Researcher: What surface does this nanobody cover on its target, acetone carboxylase from Agrococcus casei?

Target sequence: MTMLGFGSTPTYPQCSKTACREEAKWVVNWRNPKIHDADRIKQWAACDDHRDELYDFVAARDFPVSITPFGIEVSEI

Starting nanobody: QVQLQESGGGLVQAGGSLRLSCAASRSILDNYDMNWYRQPPGMQRELVATIRYDGTTNYADSVKGRFTISRDRARNTVYLQMNSLKPEDTGVYYCNAFRYDEYTDKPESYWGQGTQVTVSS

In silico complex, binder last:
């Protein structure tokens, strides 16, 4: 294991959920249509365990949302 | 930290009713959206109902008109009134608290341990 201390960059993308340190496998792409144009996409990185609850929060608001594998660029939603 | 404790599950015949409760360990209902999820036997956990901190509610299509989410902010408790229950409603029901603040850009959530609901035909 590399020495990843305070202020160090992880060797993998991390899930966006507070306190989660798991590797992100997915991206939840979303926008609030009241304040974001179609090309202004917010992204949450998500591990398998947290992907669905992150998606559900946004989907329950009827905001545009999609799930993509990590590393895929999304230009509009 | 927030602890959530569900109660009110049990065995009920189809067509019956149950009321689930979710008590939070501290005052959170003004800042968190509260959700009920369920996990049917052998299936993935699915969102059932949401009450946002502003009081707005949303329901899965499969439960609309039968389930009602509500809250008592003074008791830090959220309820799920389940009427006209069907065998398909069988599962473990989980309470979830979720907050997202664009300033911090960090989603935060907490889960209860779940309560079993079994609907017999």
């Amino acid at each position: 294991m590399t020495m990843l201390g305070f202020g160090s960059t992880p060797t993998y993308p991390q899930c966006s959920k507070t306190a989660c340190r798991e590797e992100a496998k997915w991206v939840v792409n979303w926008r609030n249509p009241k304040i974001h144009d179609a090309d202004r996409i917010k992204q949450w990185a998500a591990c398998d365990d947290h992907r669905d609850e992150l998606y559900d929060f946004v989907a329950a608001r009827d905001f545009p949302v999609s799930i993509t594998p990590f590393g895929i660029e999304v230009s509009e939603i | 930290q927030v602890q959530l404790q569900e109660s009110g599950g049990g065995l009920v015949q189809a067509g019956g009713s149950l009321r689930l409760s979710c008590a939070a360990s501290r005052s959170i209902l003004d800042n968190y959206d509260m959700n009920w999820y369920r996990q049917p036997p052998g299936m993935q956990r699915e969102l059932v109902a949401t009450i946002r901190y502003d009081g707005t509610t949303n329901y899965a299509d499969s439960v609309k008109g039968r389930f009602t989410i509500s809250r008592d902010r003074a008791r830090n408790t959220v309820y799920l009134q389940m009427n006209s229950l069907k065998p398909e409603d069988t599962g473990v029901y989980y309470c979830n608290a979720f907050r997202y603040d664009e300033y911090t850009d960090k989603p935060e959530s907490y889960w209860g341990q779940g309560t079993q609901v079994t609907v017999s035909s």

Modeller: It covers a helical face carrying E53, L54, D56, F57, A60 and R61, the strand residues W30 and W44, nearby K42, and a loop with S16 and T18. Charged groups thus border a hydrophobic patch, which the binder's CDR3 lies across. Numbering is sequential along each chain, with no antibody scheme. All structures, and all verdicts on binding, are computed rather than measured.

Researcher: Each trial alters the parent, the best binder so far. Does N58K, in CDR2, improve binding, or is it a liability?

Modeller: It improves predicted binding and joins the parent. Asparagine hydrogen-bonds to the backbone of target A60. Lysine bonds to the A59 backbone instead, rests against A60 and reaches D62 for a salt bridge, which probably explains the gain.

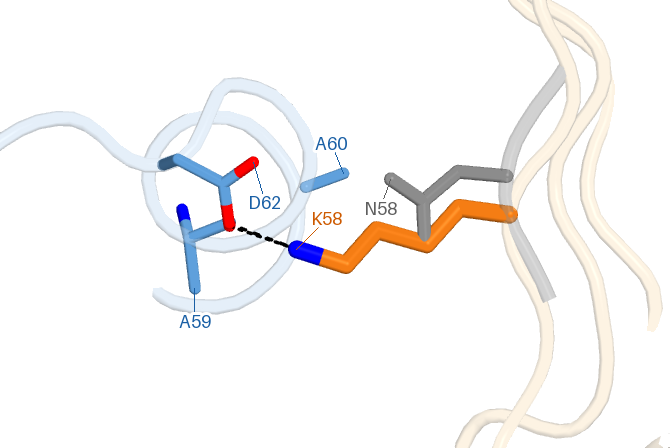
N58K beside target A59, A60 and D62, with the old side chain gray, the new one orange and target residues blue. Each close-up shows one of several predicted models, with close polar atoms joined by dashes; the text goes by what most predictions agree on, which may be fewer bonds.

Researcher: Quick check on R52Y, also in CDR2: gain, loss or wash?

Modeller: A predicted loss. Arginine lies against target R61, two positive charges close together. Tyrosine removes that repulsion and bonds to the A60 backbone, but binder D33 loses touch with target F57, and binder F98 with target E53. The ring may unsettle its neighbours.

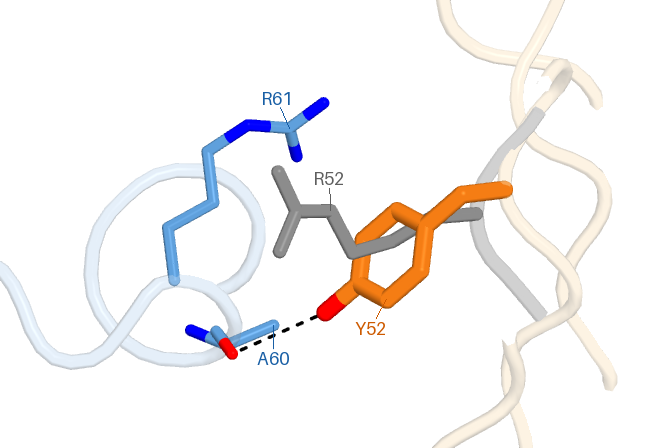
R52Y with target A60 and R61.

Researcher: How does R52I affect recognition of the target?

Modeller: Predicted recognition improves, and I52 is carried forward. Isoleucine nestles against target A60 and R61, although binder K58 gives up its bond to A59. A compact hydrophobic group seems to relieve the repulsion without a ring's drawbacks.

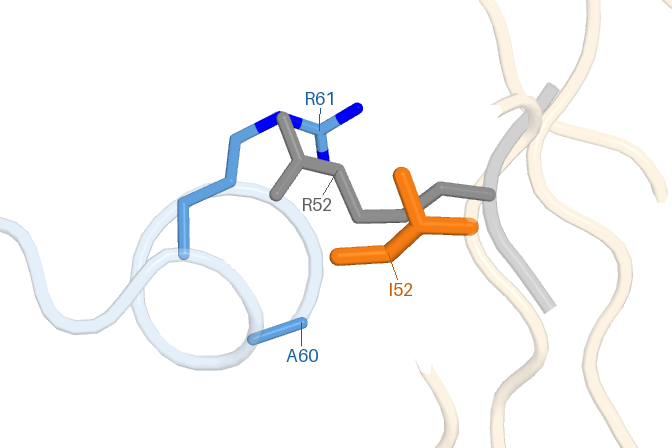
R52I with target A60 and R61.

Researcher: Would D33P+I52V+E108R help or hurt the interaction?

Modeller: Hurt badly, the prediction says, and no reliable pose emerges. In the parent, D33 in CDR1 touches target F57 and forms a salt bridge with R61, I52 covers A60 and R61, and E108 in CDR3 only grazes T18. Proline cannot keep that bridge, but no single swap can be blamed.

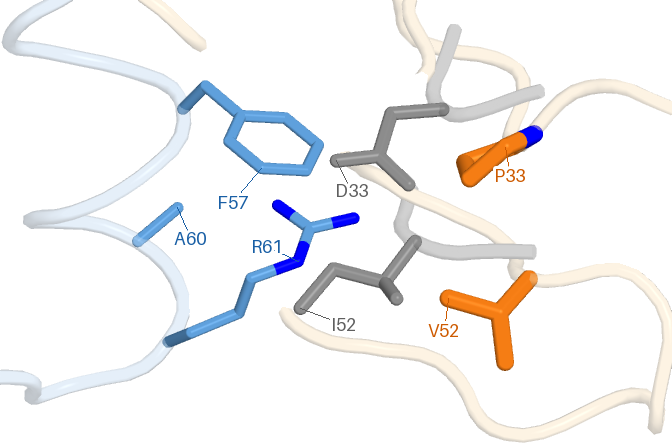
D33P and I52V with target F57, A60 and R61.

Researcher: What's Y100R, in CDR3, likely to do to binding?

Modeller: It's expected to diminish it sharply. Tyrosine sits against target W30, W44 and F57 and hydrogen-bonds to K42. In this model arginine only brushes F57 and R61. The loop finds other contacts, including a salt bridge from binder E102 to target R61, but these apparently cannot replace the aromatic packing.

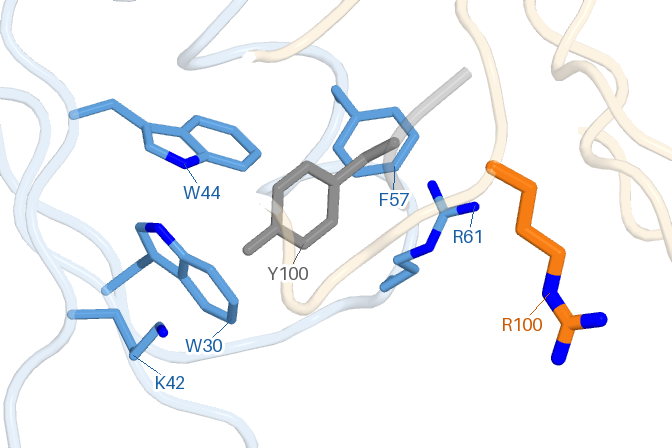
Y100R with target W30, K42, W44, F57 and R61.

Researcher: Does F98W, in the same loop, strengthen binding?

Modeller: No, predicted binding gets much weaker. Both rings contact target E53, L54 and F57. Tryptophan adds a hydrogen bond to E53, while binder N96 loses its own. That exchange hardly explains so large a drop, though the bigger ring may fit poorly.

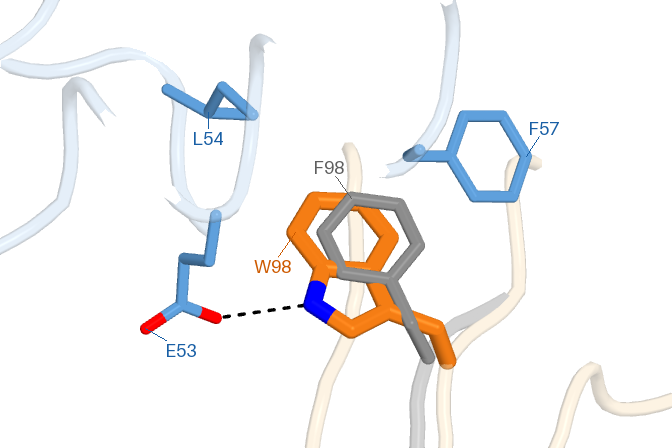
F98W with target E53, L54 and F57.

Researcher: Is Y100K an improvement or a liability?

Modeller: A predicted liability. Lysine gives up tyrosine's contacts with target W30, W44 and K42, and merely skims F57 and R61. Binder E102 moves against F57 and pairs with R61, but leaving the tryptophans probably costs more.

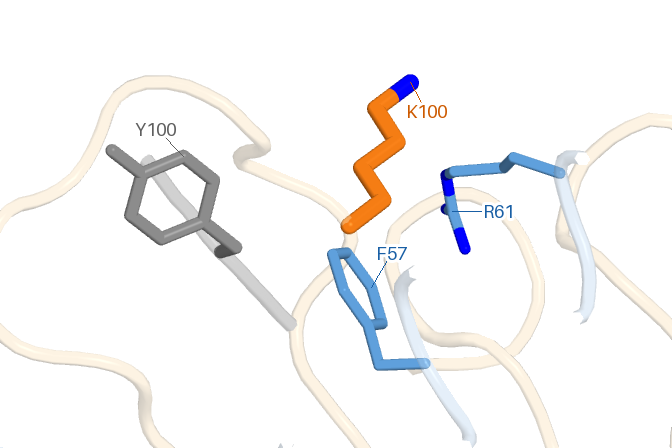
Y100K with target F57 and R61, the old binder laid onto the new pose.

Researcher: Gain, loss or wash for D33E+N96D+Y100H?

Modeller: A large predicted loss, with no trustworthy placement. The swaps alter the parent's bridge to target R61, its hydrogen bond to E53 and its aromatic packing all at once. Aspartate at 96 could repel E53, but its share is unknown.

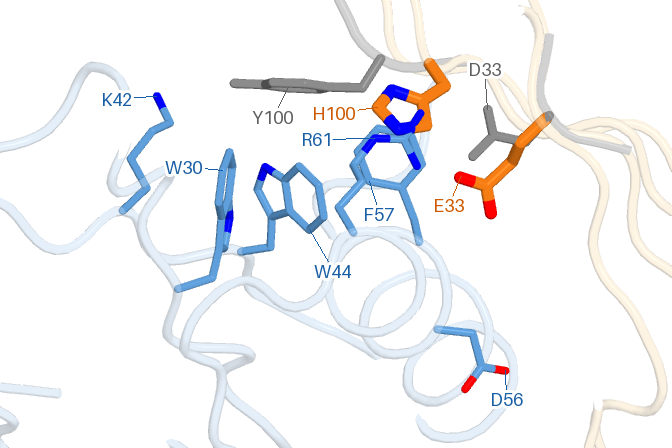
Y100H and D33E, laid onto the earlier design's pose, with target W30, K42, W44, D56, F57 and R61.

Researcher: What is the effect of I52H on recognition?

Modeller: Recognition suffers in the model. Isoleucine touches both target A60 and R61, whereas histidine keeps only A60, and binder N96 loses its bond to target E53. As with tyrosine, a polar ring seems a poorer fit here than an aliphatic group.

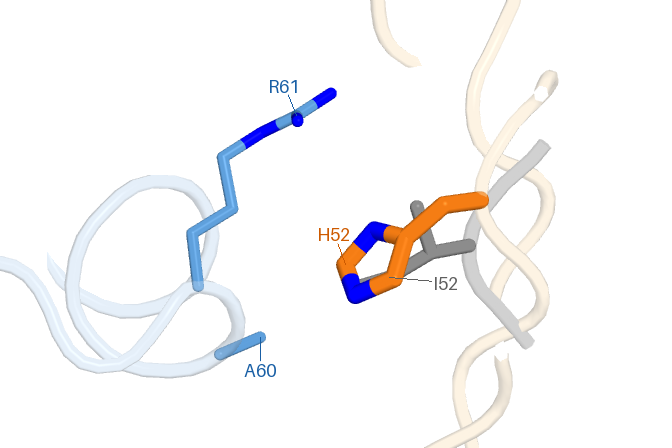
I52H with target A60 and R61.

Researcher: Would D105Y, in CDR3, help or hurt?

Modeller: It's predicted to hurt. Aspartate forms a salt bridge with target K42, while tyrosine makes only glancing contact with W44. Binder Y100 also loses its bond to K42, so two polar links apparently go with little in return.

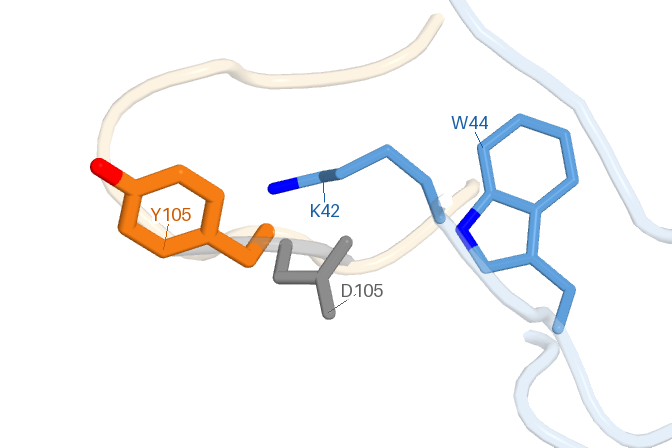
D105Y with target K42 and W44.

Researcher: What's the likely effect of P107E, further along CDR3?

Modeller: Lower computed binding. Proline fits against target S16, W44 and L54 while its backbone hydrogen-bonds to T18. Glutamate touches K17 and W44 and still bonds to T18, but leaves S16 and L54. Binder N96 and Y100 lose their hydrogen bonds too, suggesting that proline's rigidity helps position the loop.

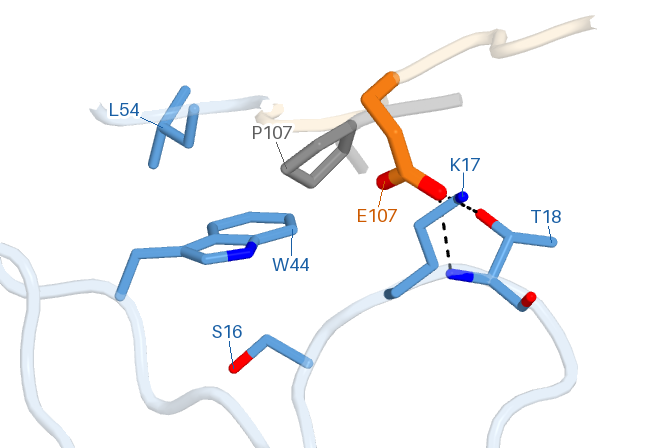
P107E with target S16, K17, T18, W44 and L54.

Researcher: Does D33H+D105Y+P107S make binding stronger?

Modeller: No, it's predicted to be far weaker, and the pose is too uncertain to read. The swaps remove the acids that pair with target R61 and K42, plus the proline against W44 and L54. D105Y is unfavorable alone, but the others' contributions can't be separated.

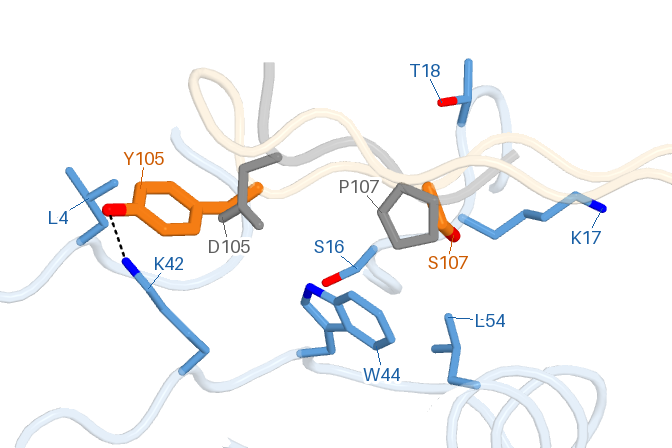
P107S and D105Y with target L4, S16, K17, T18, K42, W44 and L54.

Researcher: Does D33K+F98Y+Y100G improve binding, or is it a liability?

Modeller: It's a severe predicted liability, without a dependable pose. Lysine puts a positive charge where aspartate pairs with target R61, tyrosine adds a hydroxyl to the ring by L54, and glycine strips away the side chain covering W30 and W44. Any of these could contribute.

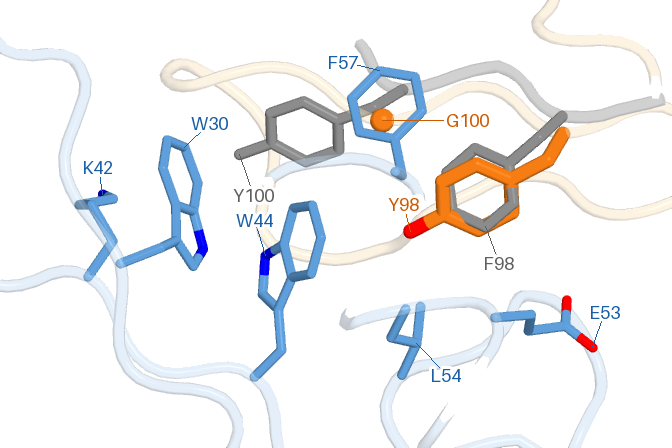
F98Y and Y100G with target W30, K42, W44, E53, L54 and F57.

Researcher: Quick check on Y100V: gain, loss or wash?

Modeller: A computed loss. Valine keeps contact with target W44 and F57 but loses W30 and the bond to K42. Binder D105 gains a backbone bond to W44, yet valine appears too short to span the patch.

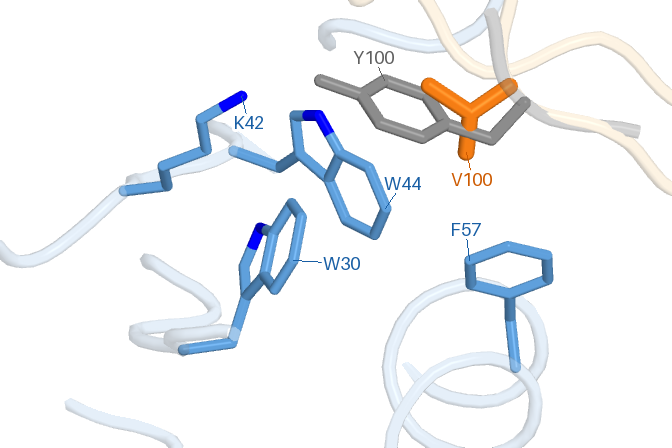
Y100V with target W30, K42, W44 and F57.

Researcher: How well is the target recognised with P107T?

Modeller: Less well, by prediction. Threonine still bonds to target T18 and touches L54, but trades S16 and W44 for K17. Binder W111 also slips off target E53. Bonding to T18 seems insufficient without proline's shape.

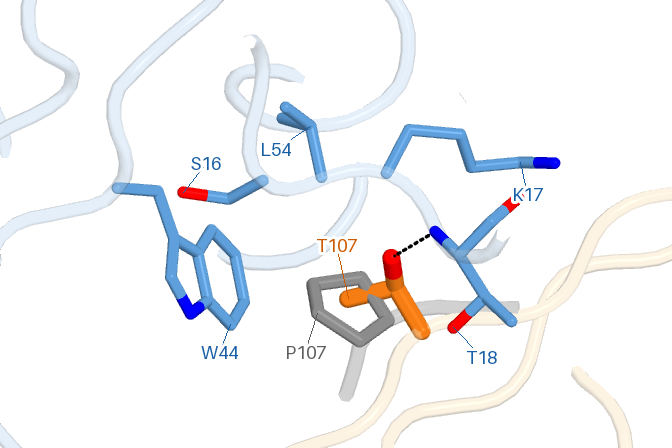
P107T with target S16, K17, T18, W44 and L54.

Researcher: Would S109T, late in CDR3, help or hurt?

Modeller: Hurt, according to the model. Serine hydrogen-bonds to target E53. Threonine keeps that bond, presses against E53 and adds a bond to K17, while binder N96 loses its link to E53. The extra methyl may crowd this network, though the contacts don't settle it.

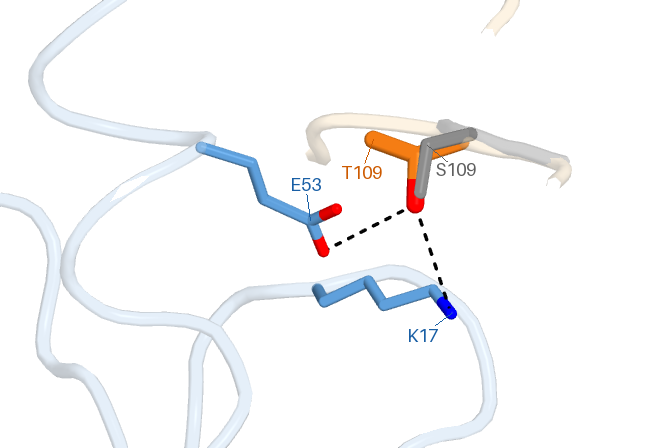
S109T with target K17 and E53.

Researcher: What's T57L+Y100R+D105N likely to do?

Modeller: It's expected to enhance binding, and all three swaps are kept. Binder position 57, in CDR2, has no steady target contact before or after. Arginine now lies against target W30, W44 and F57 as tyrosine does, plausibly through cation–π contacts. N105 gives up the salt bridge to K42, and its backbone bonds to W44. Y100R alone fares much worse, so its surroundings seem to matter. Perhaps removing the nearby acid frees arginine to settle, but neither companion swap is tested alone.

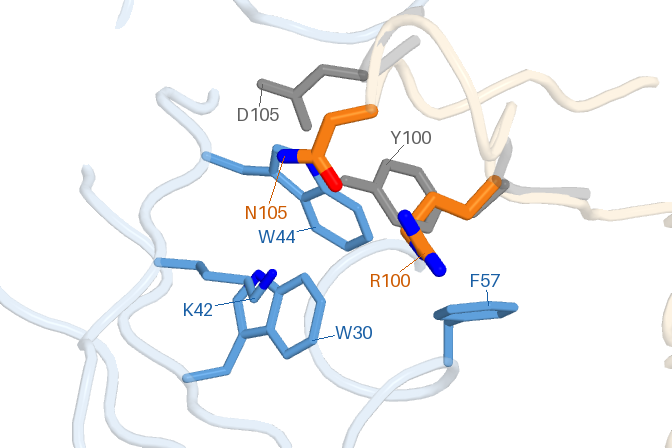
Y100R and D105N with target W30, K42, W44 and F57.

Researcher: Which design comes out best overall?

Modeller: The one carrying R52I+T57L+N58K+Y100R+D105N. Its predicted binding is far better than the starting nanobody's, and its interface is modelled with confidence.

Final sequence: QVQLQESGGGLVQAGGSLRLSCAASRSILDNYDMNWYRQPPGMQRELVATIIYDGTLKYADSVKGRFTISRDRARNTVYLQMNSLKPEDTGVYYCNAFRRDEYTNKPESYWGQGTQVTVSS

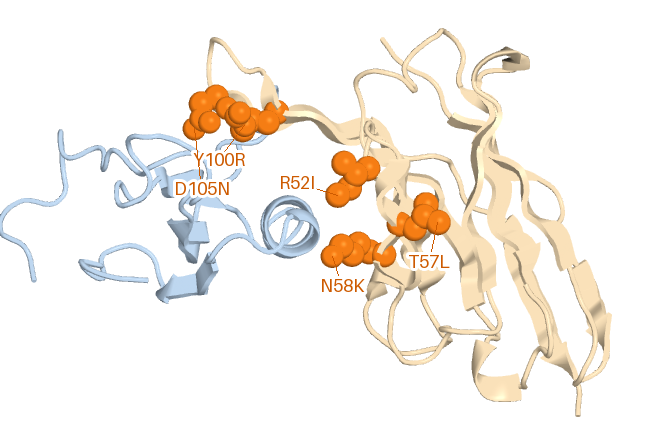
The whole final complex, with the target pale blue, the binder pale orange and side chains that differ from the start as orange spheres.

Researcher: So what does this target want from a binder?

Modeller: The predictions favor a CDR3 that covers the hydrophobic patch closely. That means phenylalanine at 98 against target L54 and F57, proline at 107 beside W44 and T18, and a side chain at 100 that spans W30, W44 and F57. Tyrosine does that, and so does arginine when accompanied by L57 and N105.

Around the edge, they favor lysine at 58 for target D62 and a compact aliphatic group at 52 against A60 and R61. The best design also keeps binder D33 paired with target R61, binder Y37 and L47 on target D56, and binder N96, S109 and W111 bonded to target E53, though most of these are never varied alone.

They disfavor arginine or polar rings at 52, tryptophan at 98, tyrosine at 105, threonine at 109, replacing the proline at 107, and lone swaps at 100 that abandon target W30. An added hydrogen bond is no guarantee of better predicted binding, especially when existing contacts give way.